# Mutating a minibinder against a DUF1428 protein

The target was a DUF1428 domain-containing protein from Marinovum sp.

Target sequence: MYIEGLVIPVKKDRLEDYRIWAERLAQVFLDHGATRVVESVGHGLEQGKLTSFPRAVMLEDDEVAVFSWMEFPDKETRDTGMTAAFEDPRMGNTDDMPMDGKRIIFGGFETLVDRS

Starting binder sequence: MSEEERRREKERRLLAKQLPFFIRQLLKYIDNERLREILKELKENPDEVTLEELKETFKEVYEIAKDYYDKNPDSSSMFAIIFQFAENIYNELQ

Here is the predicted structure of the unmutated complex.
């Protein structure tokens, strides 16, 4: 299993717009090889003195942090699926993104422990 | 063929697909003749490029994108996402 992990700053008053957008994108990634997509809203996240989820994305007072991940069977499927998804017309227009794409962080993670 | 040779060929085939994808995405935002030249060369001779050449070419493409990103703080959210995607792949190649 290979994970694409994301932390996304989302304006509190745009969270429903984000949910709708994320639902569409989840289907795009599922159609391109993802096996599971999870979107989770942060609750009570501490600012931290050194590091934290809010600090990682320069979270503003009127925002929530979304912790998201996509599961793929392996890295090869993630690599090919990511490029295919980005070229999918359903990926949408930059003017319609319900958050600041400049502060999103994302990347790949090899599974170290997988218990269910 | 050895396991290492299979792994290198698999890596080569992947990068040979990823590199034209990134150039196409970058060209939506960056007016750059070098990017167009590289894309043309990759289309004409897709099976003749070595892994090492693809890595060197990806580095060149990444540096063009990074220079644009550093000089254009007003770049769109989608360009920033594409650039971060390219940067993640570049870091994997190191």
């Amino acid at each position: 299993m290979y994970i694409e992990g994301l932390v996304i700053p989302v304006k509190k008053d745009r969270l429903e717009d984000y949910r709708i957008w994320a639902e569409r994108l989840a289907q795009v990634f599922l159609d391109h090889g993802a096996t599971r997509v999870v979107e989770s809203v942060g609750h009570g996240l501490e600012q931290g003195k050194l590091t934290s989820f809010p600090r990682a994305v320069m979270l503003e007072d009127d925002e929530v942090a979304v912790f998201s991940w996509m599961e793929f069977p392996d890295k090869e499927t993630r690599d090919t699926g990511m490029t295919a998804a980005f070229e999918d017309p359903r990926m949408g227009n930059t003017d319609d993104m319900p958050m600041d794409g400049k502060r999103i962080i994302f990347g790949g993670f090899e599974t170290l422990v997988d218990r269910s | 063929m050895s396991e290492e040779e299979r792994r290198r060929e698999k890596e080569r085939r992947l990068l040979a697909k990823q590199l034209p994808f990134f150039i196409r995405q970058l060209l939506k935002y960056i007016d750059n003749e070098r990017l167009r030249e590289i894309l043309k060369e990759l289309k004409e001779n897709p099976d003749e490029v070595t892994l090492e050449e693809l890595k060197e070419t990806f580095k060149e493409v990444y540096e063009i994108a990074k220079d644009y990103y550093d000089k254009n703080p007003d770049s769109s959210s989608m360009f920033a996402i594409i650039f971060q995607f390219a940067e993640n792949i570049y870091n994997e190649l190191q």

Every structure and outcome described here was computed, and none was confirmed by experiment.

## The contact faces of helices 1 and 4

The call for the first variant, L14A+S77D+I81F+Q84V: predicted binding was far below that of the starting design, which remained the baseline. In the binder, Leu14 had rested against target Asp79, Ser77 had hydrogen-bonded to the backbone of target Gly101, and Gln84 to that of target Ile104 and Phe106. None of their replacements held a steady contact. Binder Phe81 still met target Phe86 and Phe106 but lost Met97 and Gly101, and the pose shifted. Losing several anchors together probably explained the drop, though no single mutation could be blamed.

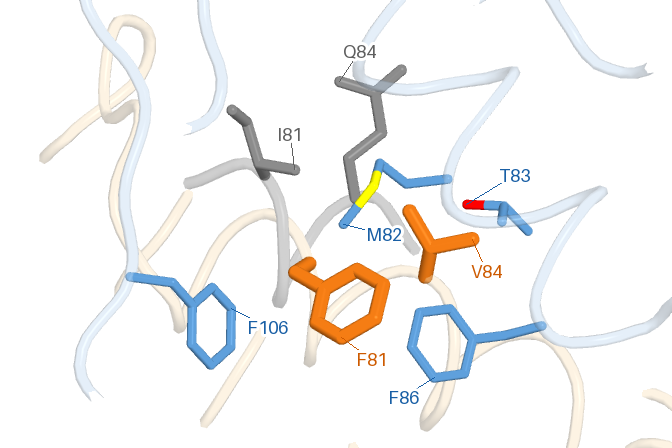
I81F and Q84V near target Met82, Thr83, Phe86 and Phe106, with the old binder laid onto the new pose, old side chains gray, new ones orange and target residues blue. Here and below, any dashes link polar atoms that lie close in one sampled model; a bond that most other predictions lack is treated as absent in the text.

Variant 2, L14F+I82V: predicted binding held steady versus the baseline, and neither mutation was kept. Binder Phe14 lay against target Asp79 as leucine had, and the smaller Val82 still reached target Phe86. Both positions seemed to tolerate some change in hydrophobic bulk.

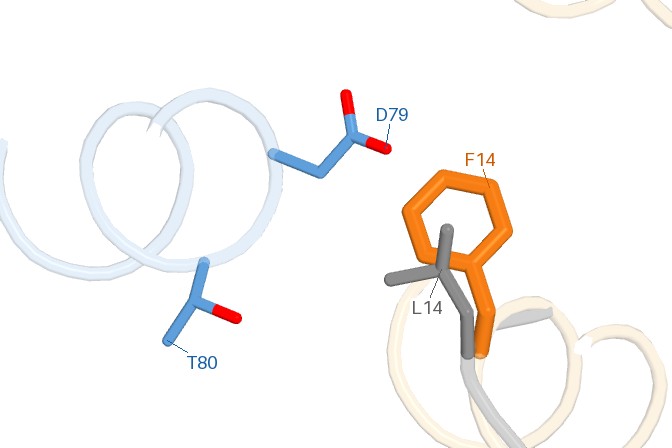
L14F beside target Asp79 and Thr80.

K10R+R24H+I82V+E92D probably made no difference to modelled binding and was set aside. Binder Arg10 preserved the salt bridge to target Glu76, whereas His24 lost the one to target Glu87, and Val82 slipped off target Phe86. The shorter Asp92 paired with target Lys75 but no longer with Arg78. The lost bridges apparently mattered little, as is common where water competes for charged groups.

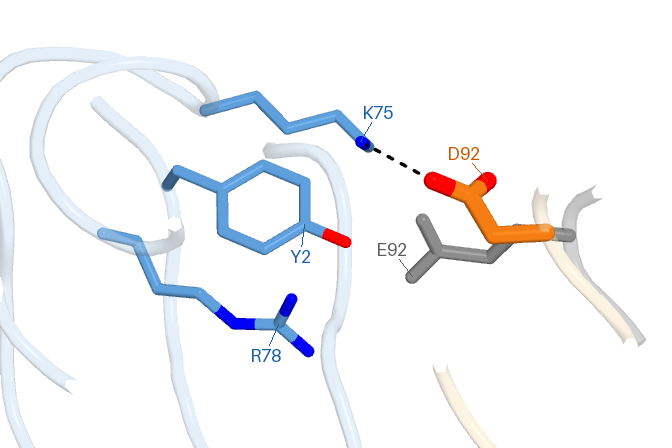
E92D with target Tyr2, Lys75 and Arg78.

For R24Y+F85S, predicted binding was down, so the baseline stood. Binder Phe85 had nestled among target Met82, Thr83, Phe86 and Phe106, while serine only grazed Phe106. Nearby, binder Ile81 and Ile82 lost target Phe86, and Gln84 lost its bond to target Ile104. Binder Tyr24 gave up the bridge to target Glu87, but the previous variant had tolerated that loss, making the shrunken side chain at 85 the likelier cause.

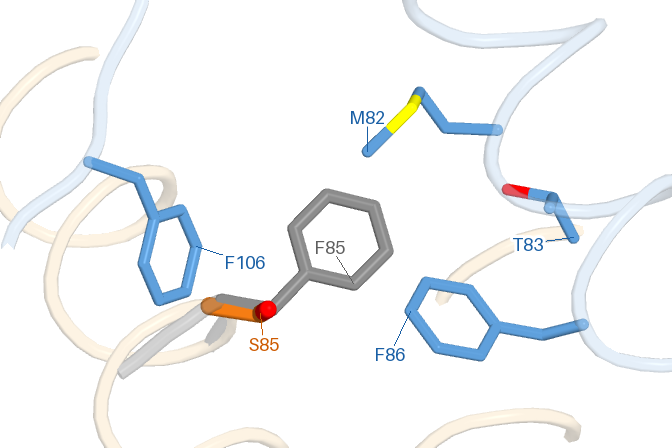
F85S among target Met82, Thr83, Phe86 and Phe106.

## Helix 4 and the loop leading into it

Variant 5, M78W: predicted binding improved, and this design became the baseline. Binder Met78 had touched only target Thr94, whereas tryptophan also reached target Phe86, Met91 and Met97. Elsewhere, binder Gln18 gained contact with target Thr83, and Ile82 lost target Phe86. Because the mutation came alone, the gain belonged to it, most likely because the broad indole ring covered a largely hydrophobic patch that the slender methionine had not.

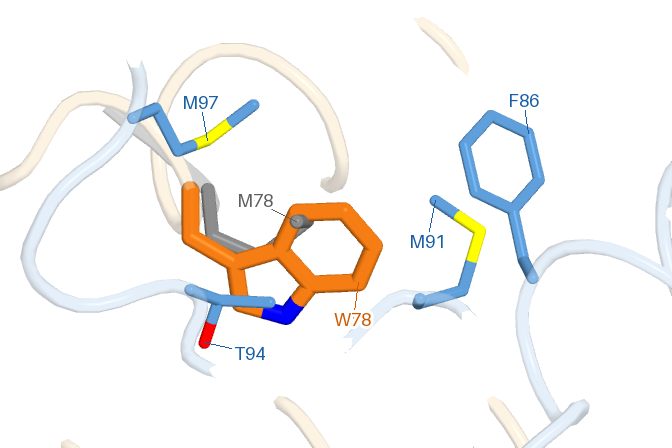
M78W with target Phe86, Met91, Thr94 and Met97.

Q84K+F85R was predicted to improve binding, and both mutations were carried forward. Binder Gln84 had bonded to the backbone of target Ile104 and Phe106; lysine bonded to that of Gly101, Lys102 and Ile104 while still leaning on Phe106. Backbone carbonyl oxygens carry partial negative charge, so a loop presenting several can suit an ammonium group. Binder Arg85 retained packing against target Met82, Phe86 and Phe106 and added a hydrogen bond to Thr83, suggesting that its long stem could stand in for a ring. The salt bridge to target Glu87 also passed from binder Arg24 to Lys17. The two mutations' shares could not be separated.

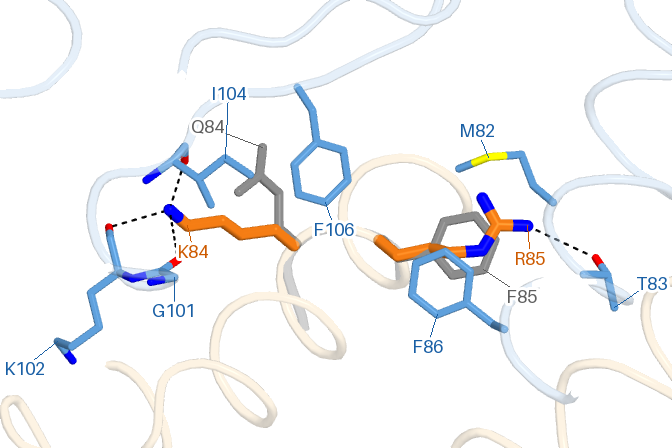
Q84K and F85R with target Met82, Thr83, Phe86, Gly101, Lys102, Ile104 and Phe106.

The call for N72F+P73S+D74N+N88S: predicted binding was down, and the variant was dropped. In the binder loop, Phe72 picked up a backbone hydrogen bond to target Lys102 as position 73 lost one, and Asn74 made no lasting contact. Binder Asn88 had bonded to the backbone of target Phe106, which the shorter serine failed to do. Binder Arg85 also lost that phenylalanine, and Lys17 its bridge to target Glu87. The missing bond at 88, or a looser loop without proline, could have contributed.

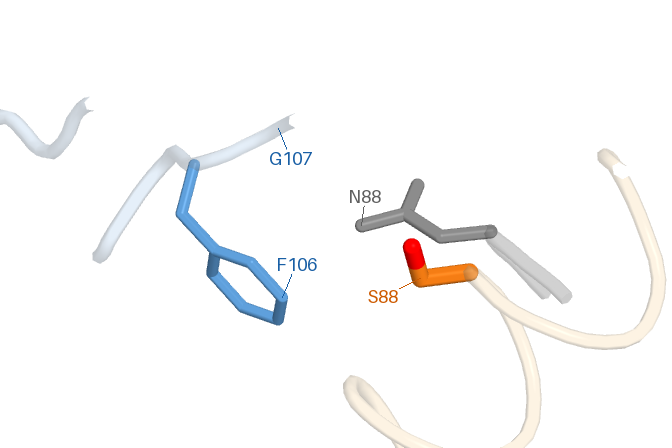
N88S beside target Phe106 and Gly107.

Variant 8, S75N+K84R: modelled binding deteriorated versus the baseline, which stayed in place. Binder Asn75 still bonded to target Lys102, but Arg84 kept only the backbone bond to target Ile104, giving up Gly101 and Lys102. Contacts also rearranged elsewhere, with binder Leu14 and Lys17 leaving target Thr83 and Arg85 gaining a bridge to target Glu4. The broad guanidinium group at 84 may have fitted the target loop less well than lysine's compact tip.

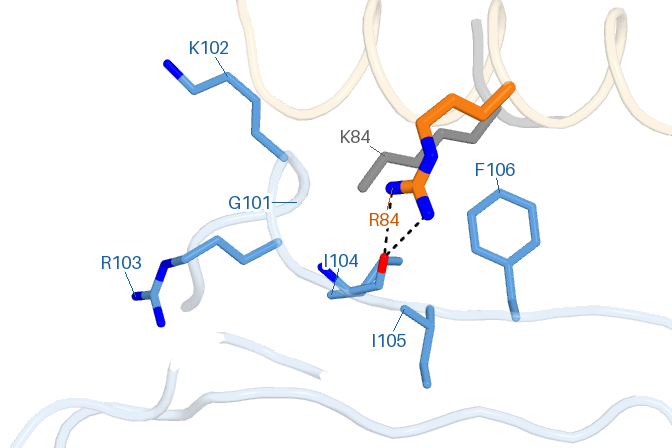
K84R along target Gly101 to Phe106.

## Helix 3 and the flanks of the interface

E63L probably made no difference to predicted binding and was not retained. Position 63, on binder helix 3, had no stable contact with the target as either glutamate or leucine, so removing its charge presumably left the interface undisturbed.

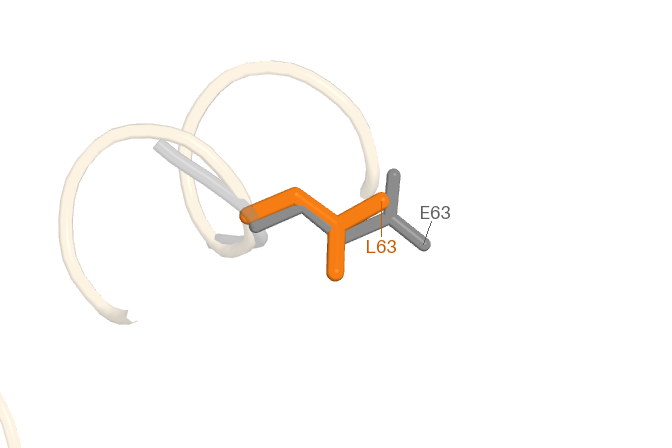
E63L, with no target residue close enough to draw.

For Q18N+S75D+A80L+E92D, predicted binding was sharply down, and the variant was discarded. In the baseline, binder Gln18 had bonded to target Thr83, Ser75 had bonded to target Lys102, and Ala80 had sat against target Gly101 and Lys102. The variant could not be placed reliably on the target, so there were no new contacts to explain the result. Crowding by leucine at 80 was one possibility; E92D had been tolerated in an earlier combination.

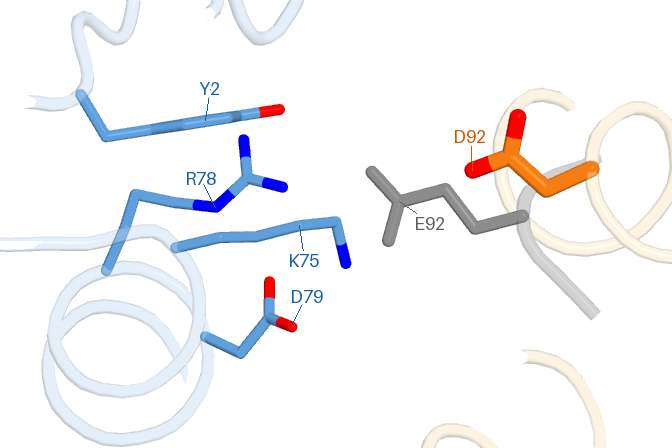
E92D with target Tyr2, Lys75, Arg78 and Asp79.

Variant 11, L14F+S75F+K84M+E92A: predicted binding weakened, leaving the baseline unchanged. Binder Met84 still lay against target Phe106, but its side chain could not donate lysine's hydrogen bonds. Binder Ala92 lost the bridges to target Lys75 and Arg78, and Phe14 kept target Asp79 while losing Thr80 and Thr83. New packing, including binder Phe75 against target Lys102, apparently did not make up for these losses.

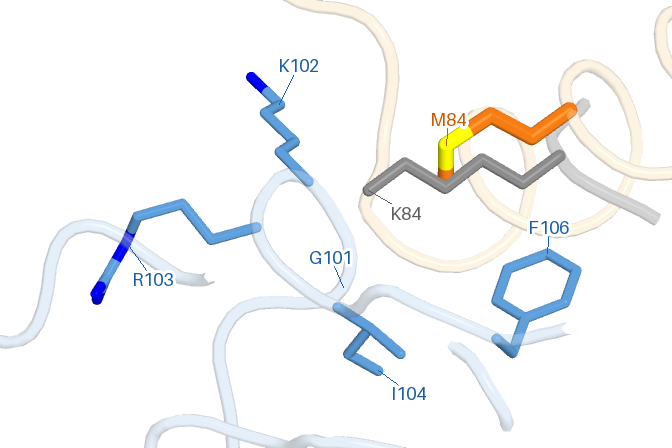
K84M near target Gly101, Lys102, Ile104 and Phe106.

## The middle of helix 1

K17R+P20A+T50S+T57L was predicted to improve binding, and all four mutations entered the baseline. Binder Arg17 kept lysine's contact with target Thr83 and its salt bridge to Glu87, and additionally packed against that glutamate. Binder positions 20, 50 and 57 had no steady target contact before or after. Still, proline lacks the backbone hydrogen that helices use for bonding, so Ala20 may have steadied helix 1. Either explanation was plausible, and neither was tested alone.

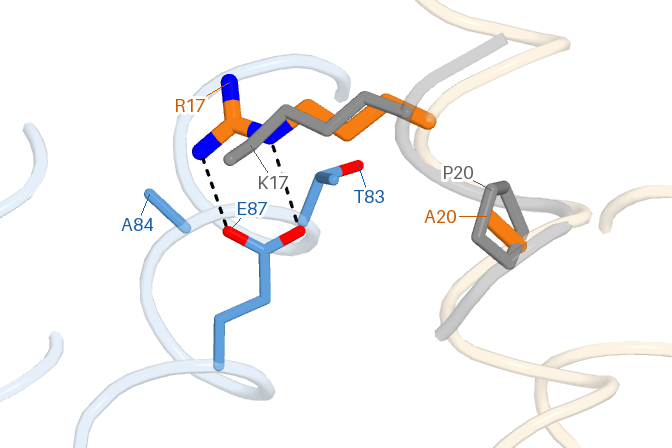
K17R and P20A with target Thr83, Ala84 and Glu87.

The call for F21Y: predicted binding was flat, and phenylalanine stayed. Binder Tyr21 preserved the ring's packing against target Phe86 and Glu87 and added a hydrogen bond to the Phe86 backbone. Meanwhile, binder Ile81 lost target Phe106, and Arg85 lost its bond to target Thr83. Those losses, or the cost of stripping water from a hydroxyl, may have cancelled the new bond.

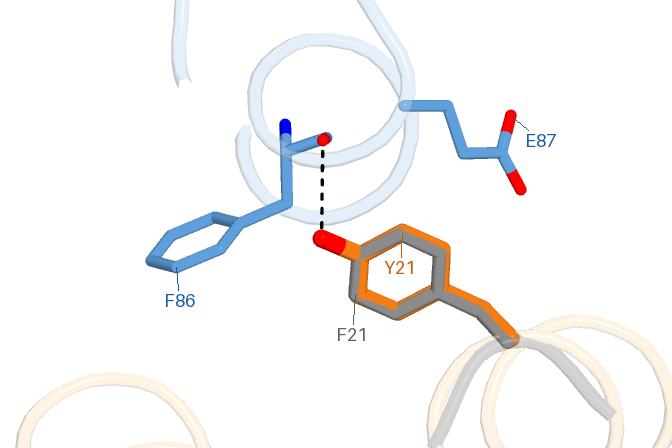
F21Y beside target Phe86 and Glu87.

## The middle and end of helix 4

Variant 14, F83Y: computed binding held level with the baseline, and the mutation was not adopted. Although next in sequence to binder Lys84, neither ring engaged the target. Successive helical residues point about 100 degrees apart, so neighbours can have very different roles.

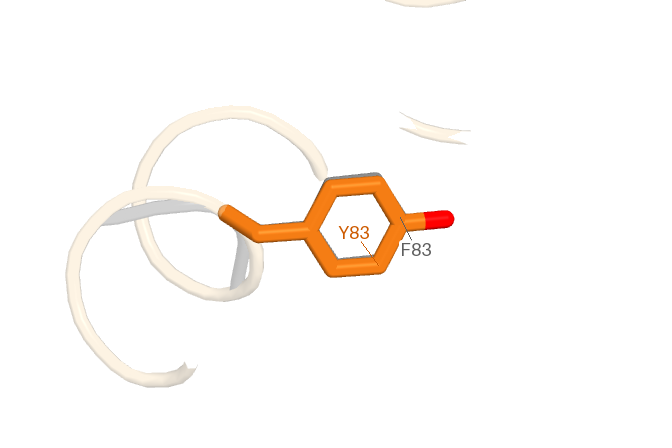
F83Y, with no target residue near enough to show.

I82A+K84R was expected to impair binding and was left behind. Binder Ala82 lost isoleucine's contact with target Phe86. This time Arg84 kept the backbone bonds to target Gly101, Lys102 and Ile104, so broken hydrogen bonds could not explain both K84R variants. Binder Ile81 and Arg85 did lose target Phe106, although Ile81 gained target Ile104. Poorer packing around the target's two phenylalanines was a plausible cause, and either mutation could have contributed.

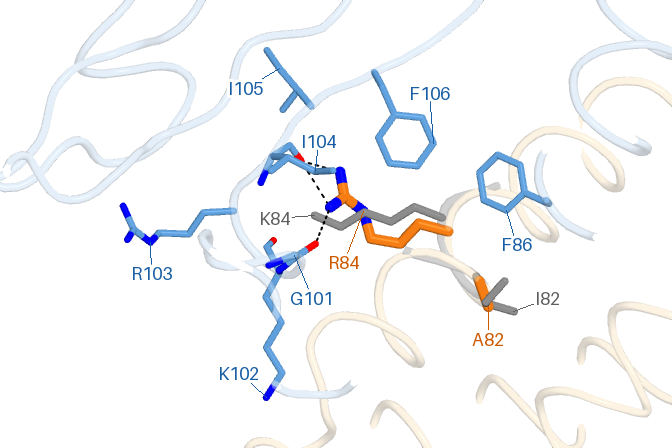
I82A and K84R with target Phe86 and Gly101 to Phe106.

For K84F+E92M, predicted binding was down, and the baseline was retained. Binder Phe84 lay against target Lys102 and Phe106 without lysine's backbone bonds, and Met92 touched target Lys75 without glutamate's salt bridges. Binder Ile82 also lost target Phe86, and Asn88 its bond to target Phe106. As with the variant containing K84M+E92A, nonpolar contact seemed a poor substitute for polar pairing.

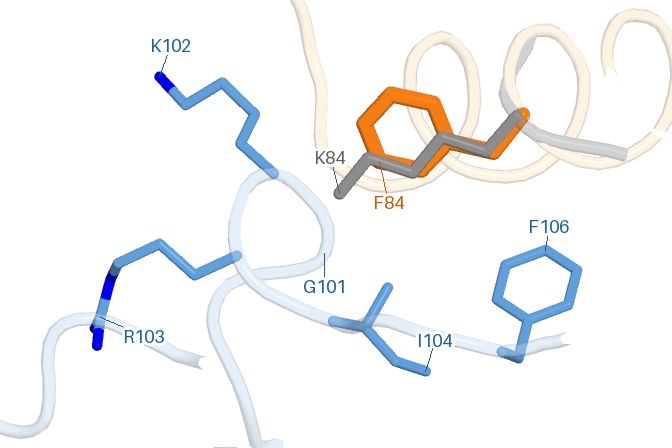
K84F near target Gly101, Lys102, Ile104 and Phe106.

## The whole interface

The best design came from variant 12 and carried K17R+P20A+T50S+T57L+M78W+Q84K+F85R. Its predicted binding was far better than that of the start, and its interface was modelled with confidence.

Final binder sequence: MSEEERRREKERRLLARQLAFFIRQLLKYIDNERLREILKELKENPDEVSLEELKELFKEVYEIAKDYYDKNPDSSSWFAIIFKRAENIYNELQ

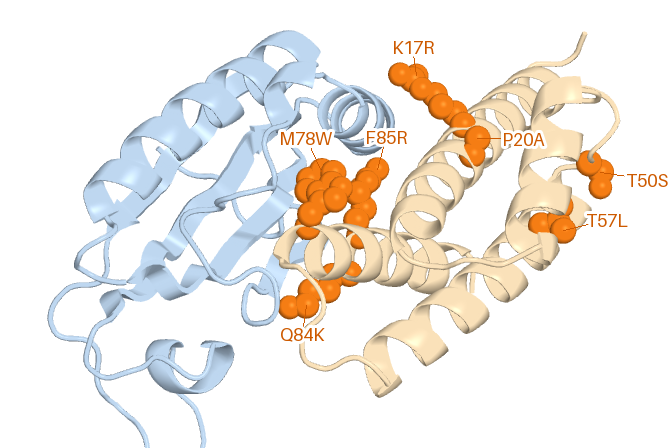
The final complex, with the target pale blue, the binder pale orange and side chains that differ from the start as orange spheres.

The predictions favored a binder whose helix 4 covered the target's hydrophobic surface around Phe86, Met97 and Phe106. That meant a large aromatic tryptophan at 78, isoleucine at 81 and a substantial side chain at 85, where arginine combined packing with a hydrogen bond. They also favored bonds to the target backbone between Gly101 and Phe106, supplied by binder Ser77, Lys84 and Asn88, with the small Ser75 and Ala80 beside target Lys102.

On helix 1, the favored design placed Arg17, Gln18 and an aromatic ring at 21 against target Thr83, Phe86 and Glu87. The flanks were more permissive, accepting either lysine or arginine at binder position 10, leucine or phenylalanine at 14, and a shorter acid at 92 in one combination.

The predictions argued against shrinking binder position 85 to serine, exchanging Lys84 for arginine or a nonpolar residue, and giving up the backbone bonds at 77 and 88, although each of these warnings came from variants with several mutations.